# Nanobody mutations at the surface of a Bacteroidota cupin

The target is a cupin type-2 domain-containing protein from Bacteroidota.

Target sequence: MMKATKLVSIEQGKTVIIPGMTGDWKRLIKPEDTEGREAMGVGFLSQGDERGWHTHPENEDEVLYIISGKALVEWKDKDGKVCKAEAPAGTSIYTPDRMENNISNPYPETMHCAFFIRLNDHK

Starting nanobody, numbered sequentially along the chain: QVQLVESGGGLVQAGGSLRLSCAASGIISRFDLVAWYRQDPGKQRALVARINSAGSTNYDDSVKGRFTISRDNAKNTVHLQMNSLKPEDTAVYYCNALNLFADEDYWGQGTQVTVSS

Backbone model:
């Protein structure tokens, strides 16, 4: 009944398959591991791969960190205008709830990132 | 556990309108995608309309301009306004709520829509 420290390596990770999402994405810390508070994982994107345009629901947001390679970050502002920025290795990316965003790799080098999702844990 | 309950289906003449409602037992704002699907006998469920947490919508081409999806997170409801109904709109309609990154996918039990010529 006490919480316990959990270690999960990439080799133990669960591959994530979502329509429209390409690349090799693995969930390491799952929602059930944290009583629904958070999830964490990694992504490996070859040239042309993308997370796909998506939103996070109310009170769910995400932070990504670019470990190696480079990512193209895109988001829509409240008027629907597409904004974009390059995110080289060492960049942290905050994606707020209820905003459309995409993270992709149009570049030759494979991009490796970590992602952390704070979930809405209202029950 | 979230339960979804559809209502508002029924028999209507071609050219008429129906408003489908989906009531959620839990907090609907936890889901980034809420949608209506239809199912014809012997076929897989097909997307009719979807709305995300930013309010962006996506419609099957056959219903564009006739159907409107909306969500009211404060009331935990989702609606499908169905105008200019055609006999080919006859199907069982299902409400769906999805959180992709939490791996949560819930379905209602469906409501029948029958459009007579």
């Amino acid at each position: 009944m006490m919480k316990a420290t959990k270690l999960v390596s990439i080799e133990q990770g669960k591959t994530v398959i979502i329509p429209g999402m390409t690349g090799d994405w693995k969930r390491l810390i799952k929602p059930e591991d944290t009583e629904g508070r958070e999830a964490m994982g990694v992504g490996f994107l070859s040239q042309g791969d993308e997370r796909g345009w998506h939103t996070h629901p109310e009170n769910e947001d995400e932070v990504l960190y670019i470990i190696s390679g480079k990512a193209l970050v895109e988001w829509k502002d409240k008027d629907g205008k597409v904004c974009k920025a390059e995110a080289p290795a060492g960049t942290s990316i905050y994606t707020p709830d209820r905003m459309e965003n995409n993270i992709s790799n149009p570049y030759p080098e494979t991009m490796h990132c970590a992602f952390f999702i704070r979930l809405n844990d209202h029950k | 556990q979230v339960q979804l309950v559809e209502s508002g289906g029924g028999l209507v003449q071609a050219g008429g309108s129906l408003r489908l409602s989906c009531a959620a037992s839990g907090i609907i704002s936890r889901f980034d995608l809420v949608a209506w699907y239809r199912q014809d006998p012997g076929k897989q469920r097909a997307l009719v309309a979807r709305i995300n947490s930013a309010g962006s919508t996506n419609y099957d081409d056959s219903v564009k301009g006739r159907f409107t999806i909306s969500r009211d997170n404060a009331k935990n409801t989702v609606h499908l306004q169905m105008n200019s109904l055609k006999p080919e709109d006859t199907a069982v309609y299902y409400c769906n709520a999805l959180n992709l990154f939490a791996d949560e996918d819930y379905w209602g039990q469906g409501t029948q829509v029958t459009v007579s010529s």

All structures and outcomes described here are model predictions rather than experimental findings.

## The CDR3 and CDR2 loops

The first candidate combines L98W, D103A and D105V in CDR3 and is predicted to bind better than the starting nanobody. Of the original residues, only D103 brushes the target, at R27. In the new, shifted pose, W98 lies against target I18 and H54, A103 against V16, and V105 against I18 and P19. Binder R30 gains a salt bridge to target E60 and binder N52 a hydrogen bond to target T55, while binder S29 loses its hold on target E58. Nonpolar side chains plausibly suit this largely hydrophobic patch, although no single mutation can be credited. All three enter the parent sequence, the best design so far.

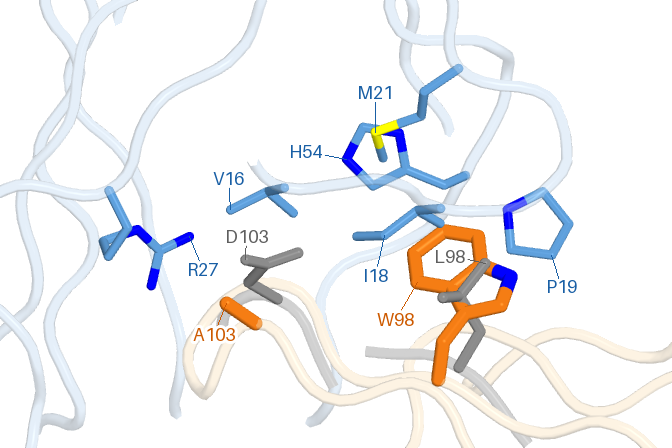
L98W and D103A near target V16, I18 and H54, with the old binder laid onto the new pose, old side chains in gray, new ones in orange and target residues in blue. Only one of the repeated predictions is pictured each time, with dashes for its possible hydrogen bonds; some don't hold up in repeat predictions, and the text doesn't count them.

N52F, in CDR2, scores far below the parent sequence and is dropped. The asparagine hydrogen-bonds to target T55 and E100, whereas the mutant cannot be placed with confidence. A phenyl ring cannot supply those bonds, which probably accounts for the loss.

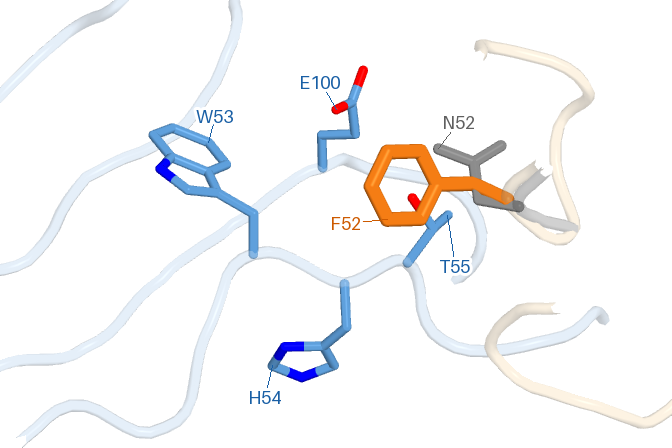
N52F beside target T55 and E100.

F101P, in CDR3, is far less likely to bind, by the model, and is discarded. F101 nestles among target P31, G36 through A39, E60, I117 and L119, and its backbone hydrogen-bonds to target R27. No reliable pose emerges with proline, which lacks an amide hydrogen and may distort the loop.

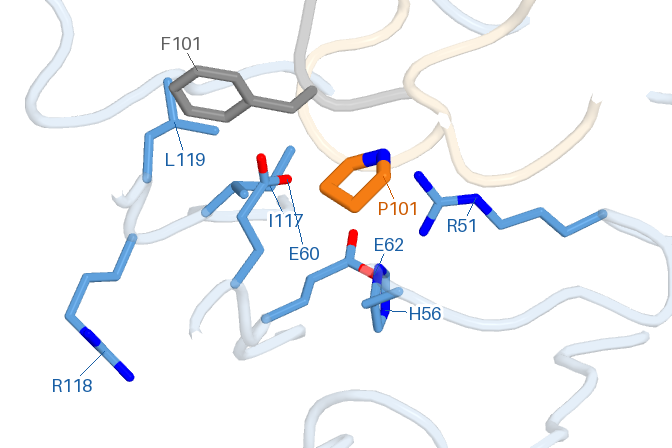
F101P with target E60, I117 and L119.

The CDR2 mutation S56K is predicted to bind much worse and is not kept. The serine only grazes target E100, and the lysine variant has no dependable pose. So slight a contact does not explain the result, especially as lysine might be expected to pair with glutamate.

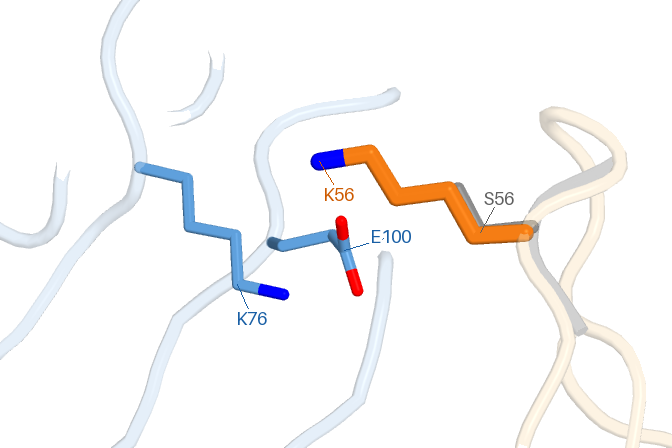
S56K, laid onto the earlier design's pose, near target K76 and E100.

R50Q, also in CDR2, is predicted to destabilize the complex severely, so arginine stays. R50 hydrogen-bonds to the backbone of target W53. The mutant's placement is uncertain, but the shorter, neutral glutamine may be unable to reach that far.

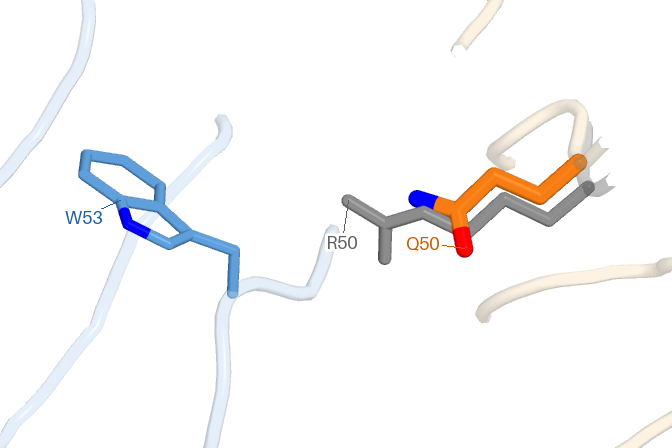
R50Q beside target W53.

F101Y scores far below the parent sequence and is set aside. Tyrosine adds only a hydroxyl to the ring that rests against target A39, I117 and L119, yet the model no longer settles on a binding mode. The site may lack room or a partner for that polar group.

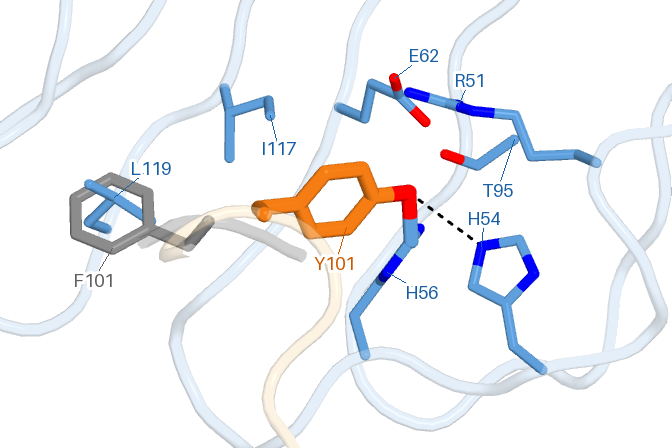
F101Y with target H56, I117 and L119.

## CDR1 and CDR2 along target T55 to E60

D32N, in CDR1, is predicted to bind better and joins the parent sequence. The aspartate touches target P57 but sits close to the like charge of target E60. Asparagine is similar in size, is neutral, and hydrogen-bonds to the backbone of target T55. Relief of repulsion and the new bond seem to outweigh a lost hydrogen bond between binder N99 and target E60.

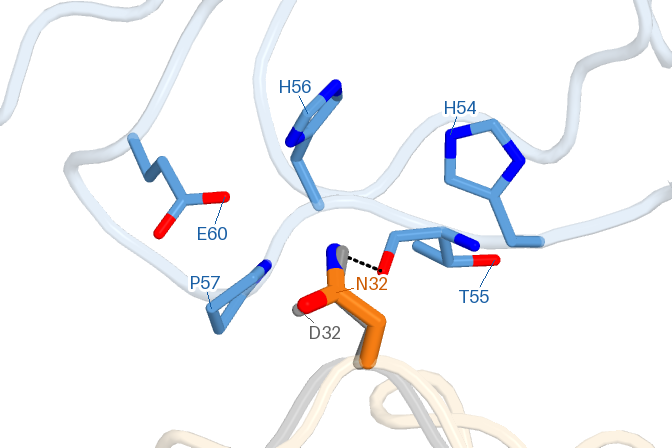
D32N among target T55, P57 and E60.

S53V, in CDR2, scores about level with the parent sequence, which keeps its serine. Serine hydrogen-bonds to the backbone of target T55 and touches P57, while valine simply leans on both residues. Added packing may roughly repay the missing bond.

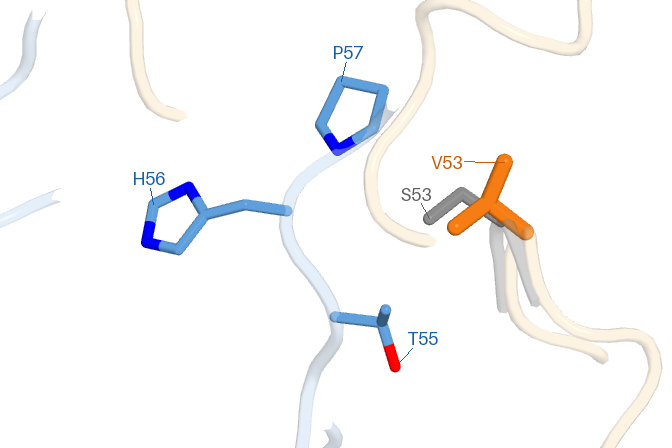
S53V beside target T55, H56 and P57.

A candidate carrying S29D, N52K and F101M is much less likely to bind, by the model, and is not retained. In the parent sequence, S29 skims target P57, N52 bonds to target T55 and E100, and F101 sits against target I117 and L119. Without a trustworthy new pose the loss cannot be apportioned, although N52F already suggests that position 52 is sensitive.

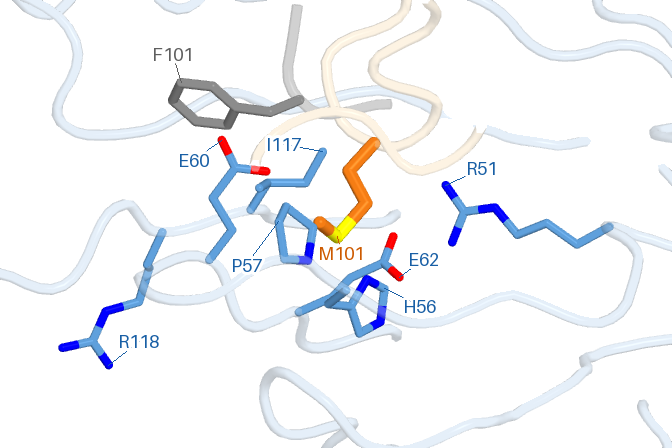
F101M with target H56, E60 and I117.

## Packing surfaces of CDR3 and CDR2

Together, the CDR3 mutations N96R, F101V and V105L are predicted to bind far worse, and none is kept. Beforehand, N96 lightly touches target P19, V105 rests on target I18 and P19, and F101 makes its broad contact. The candidate has no well-defined pose, so the effects of added charge and altered shape cannot be separated.

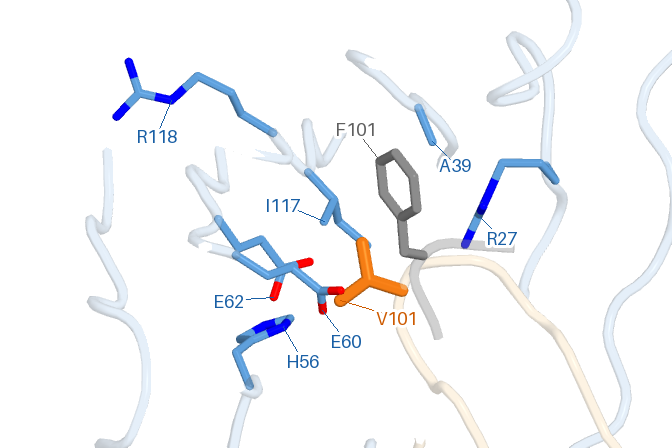
F101V, laid onto the earlier design's pose, near target R27, A39 and I117.

L100Y, in CDR3, scores below the parent sequence, and leucine remains. Leucine contacts target M21 and I117, with a backbone hydrogen bond to target R27. Tyrosine preserves these, reaches target I18 and H56, and hydrogen-bonds to target R51, but binder W98 loses contact with target M21. The new contacts do not explain the decline, though the larger ring may unsettle neighbouring packing.

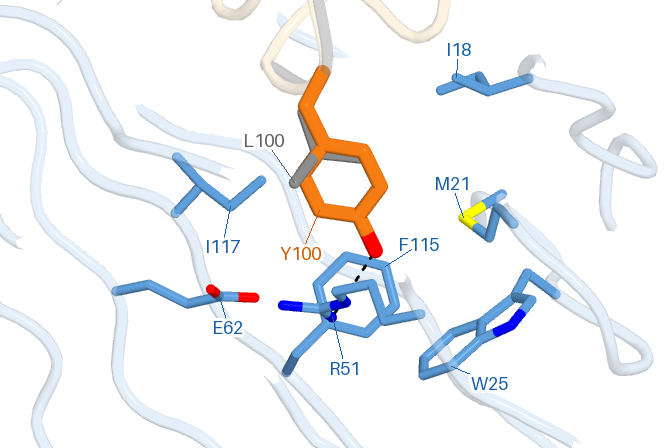
L100Y among target I18, M21, R51 and I117.

A54I, in CDR2, is predicted to stabilize the complex and is carried forward. Alanine touches only target T55, whereas isoleucine extends to target R98 and E100 as well. Both of those charged residues have aliphatic stems, which probably offer useful surface to a larger nonpolar side chain.

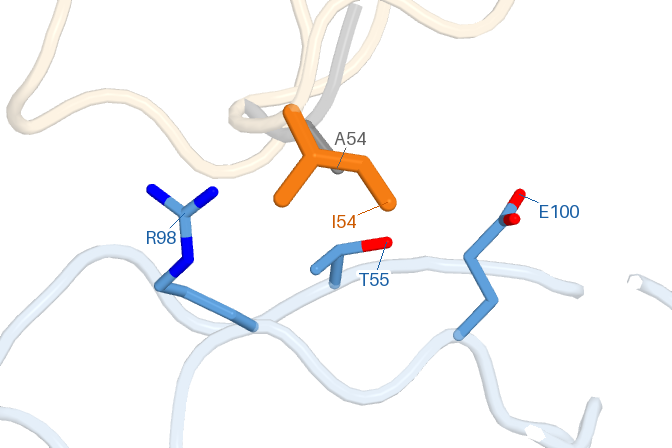
A54I with target T55, R98 and E100.

F101G leaves predicted binding about unchanged, and the parent sequence retains phenylalanine. Glycine gives up all the ring's packing but keeps the backbone hydrogen bond to target R27. Elsewhere, binder N32 and W98 gain packing, while binder R30 loses contact with target P57 and E58. The ring thus appears dispensable, which suggests that proline and tyrosine suffer from what they introduce more than from what they remove.

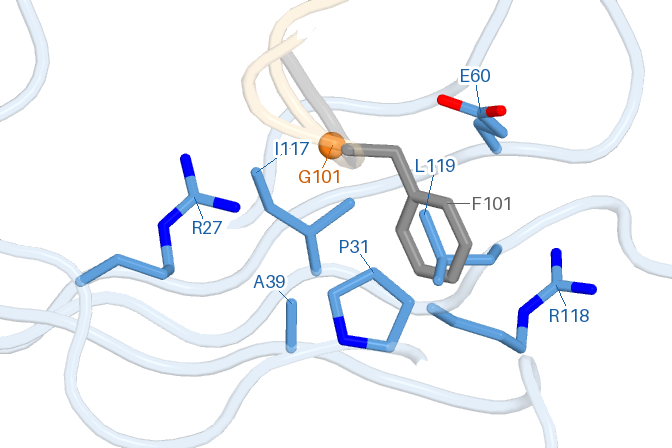
F101G near target R27, P31, I117 and L119.

With A103P in CDR3, the nanobody is predicted to bind much worse, so alanine is retained. Its methyl group sits on target V16, while the proline variant cannot be positioned reliably. Proline is also nonpolar, so its constraint on the backbone is the likelier cause.

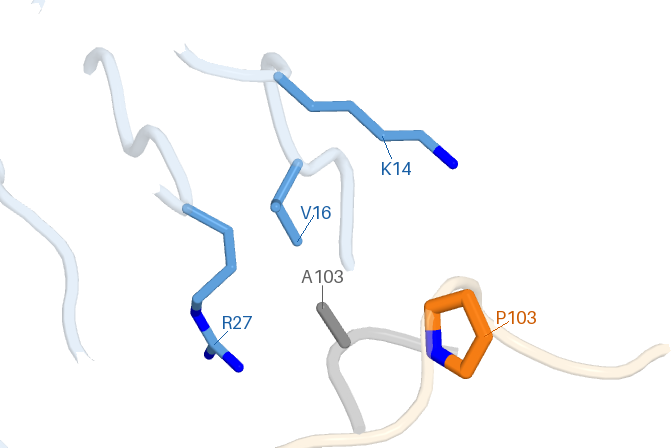
A103P, laid onto the earlier design's pose, near target K14, V16 and R27.

## CDR1 and the neighbouring loops

N32Q is predicted to destabilize the complex and is not adopted. Glutamine trades the hydrogen bond to the backbone of target T55 for bonds to target H56 and E60. Meanwhile, binder S53 and S56 lose their hydrogen bonds to target H56 and E100, respectively, and binder W98 parts from target M21. The extra methylene may push the amide to new partners at the expense of the surrounding fit.

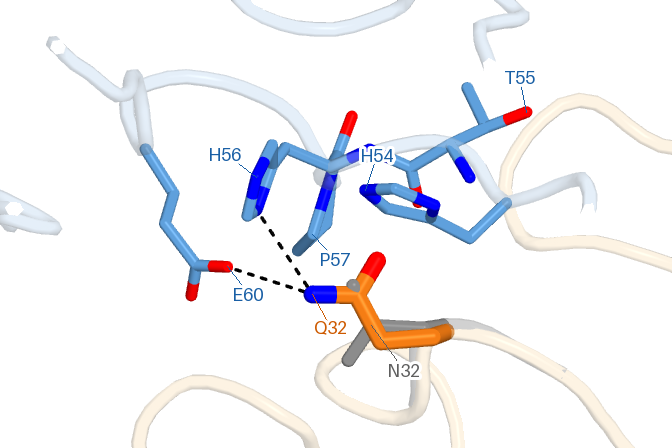
N32Q among target T55, H56 and E60.

The combination of S29A, F101W and A102R scores far below the parent sequence and is discarded. Position 29 still only skims target P57. Tryptophan keeps contact with target I117 but otherwise moves to target R51, H56, E62 and F115, losing the backbone bond to R27. Arginine forms salt bridges to target E60 and D121, whereas alanine merely brushed target R27 and P31. Binder R30 also loses its contacts with target P57 and E58, and binder W98 with target M21. The rearrangement may cost more than the salt bridges return, but no one mutation can be blamed.

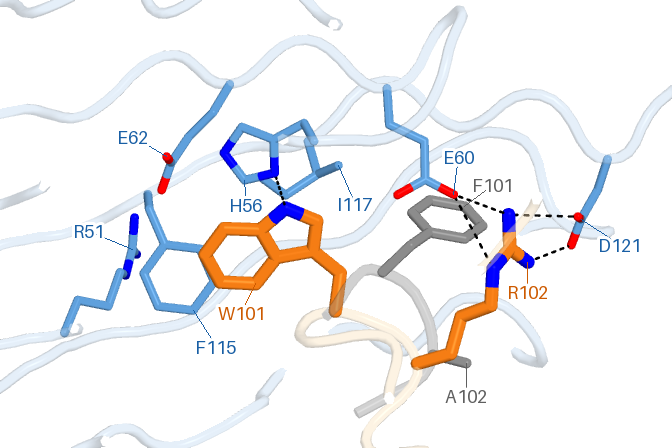
F101W and A102R with target R51, H56, E60 and D121.

A candidate with S29R, I54V and V105I is far less likely to bind, by the model, and the parent sequence stands. Arginine, like serine, makes only glancing contact near target P57. V54 keeps target T55 and R98 but loses E100, and I105 keeps target P19 but loses I18. The bond from binder R50 to the backbone of target W53 also disappears. These losses plausibly add up, although their separate weights are unknown.

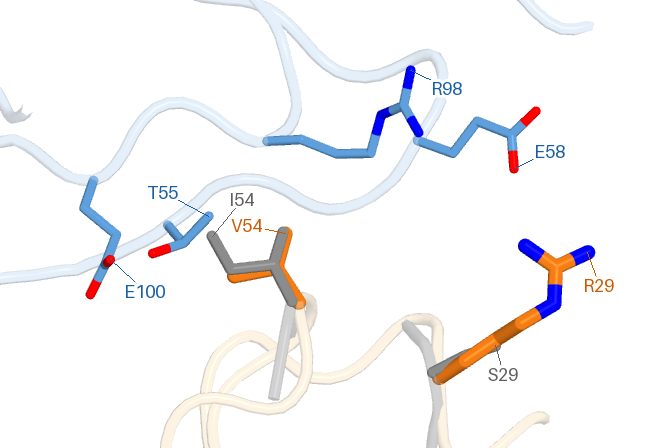
I54V and S29R with target T55, E58, R98 and E100.

## The interface as a whole

The best design carries D32N, A54I, L98W, D103A and D105V. It is predicted to bind far better than the starting nanobody, and its interface is modelled with confidence.

Final sequence: QVQLVESGGGLVQAGGSLRLSCAASGIISRFNLVAWYRQDPGKQRALVARINSIGSTNYDDSVKGRFTISRDNAKNTVHLQMNSLKPEDTAVYYCNAWNLFAAEVYWGQGTQVTVSS

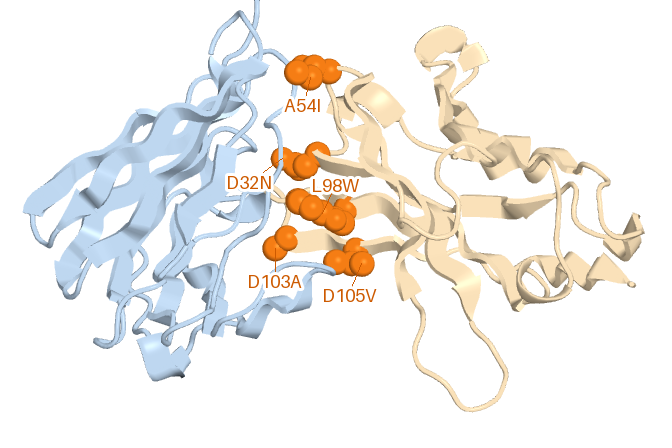
The final complex, with the target in pale blue, the binder in pale orange and side chains that differ from the start as orange spheres.

The predictions favor a nonpolar CDR3 face, with W98, L100, A103 and V105 covering target V16, I18, P19, M21 and I117. The binder backbone at positions 100 and 101 bonds to target R27, and either phenylalanine or glycine serves at 101.

Along target W53 to E60, and at target E100, they favor polar side chains of suitable reach: arginine at binder positions 30 and 50, asparagine at 32 and 52, and serine at 56. Isoleucine at 54 adds packing beside this network, while 53 accepts serine or valine.

They disfavor a negative charge at binder position 32, proline at 101 or 103, tyrosine at 100 or 101, glutamine at 50, and the larger replacements tried at 32, 52 and 56. In these models, extra hydrogen bonds and salt bridges do not assure an improvement when established contacts are lost along the way.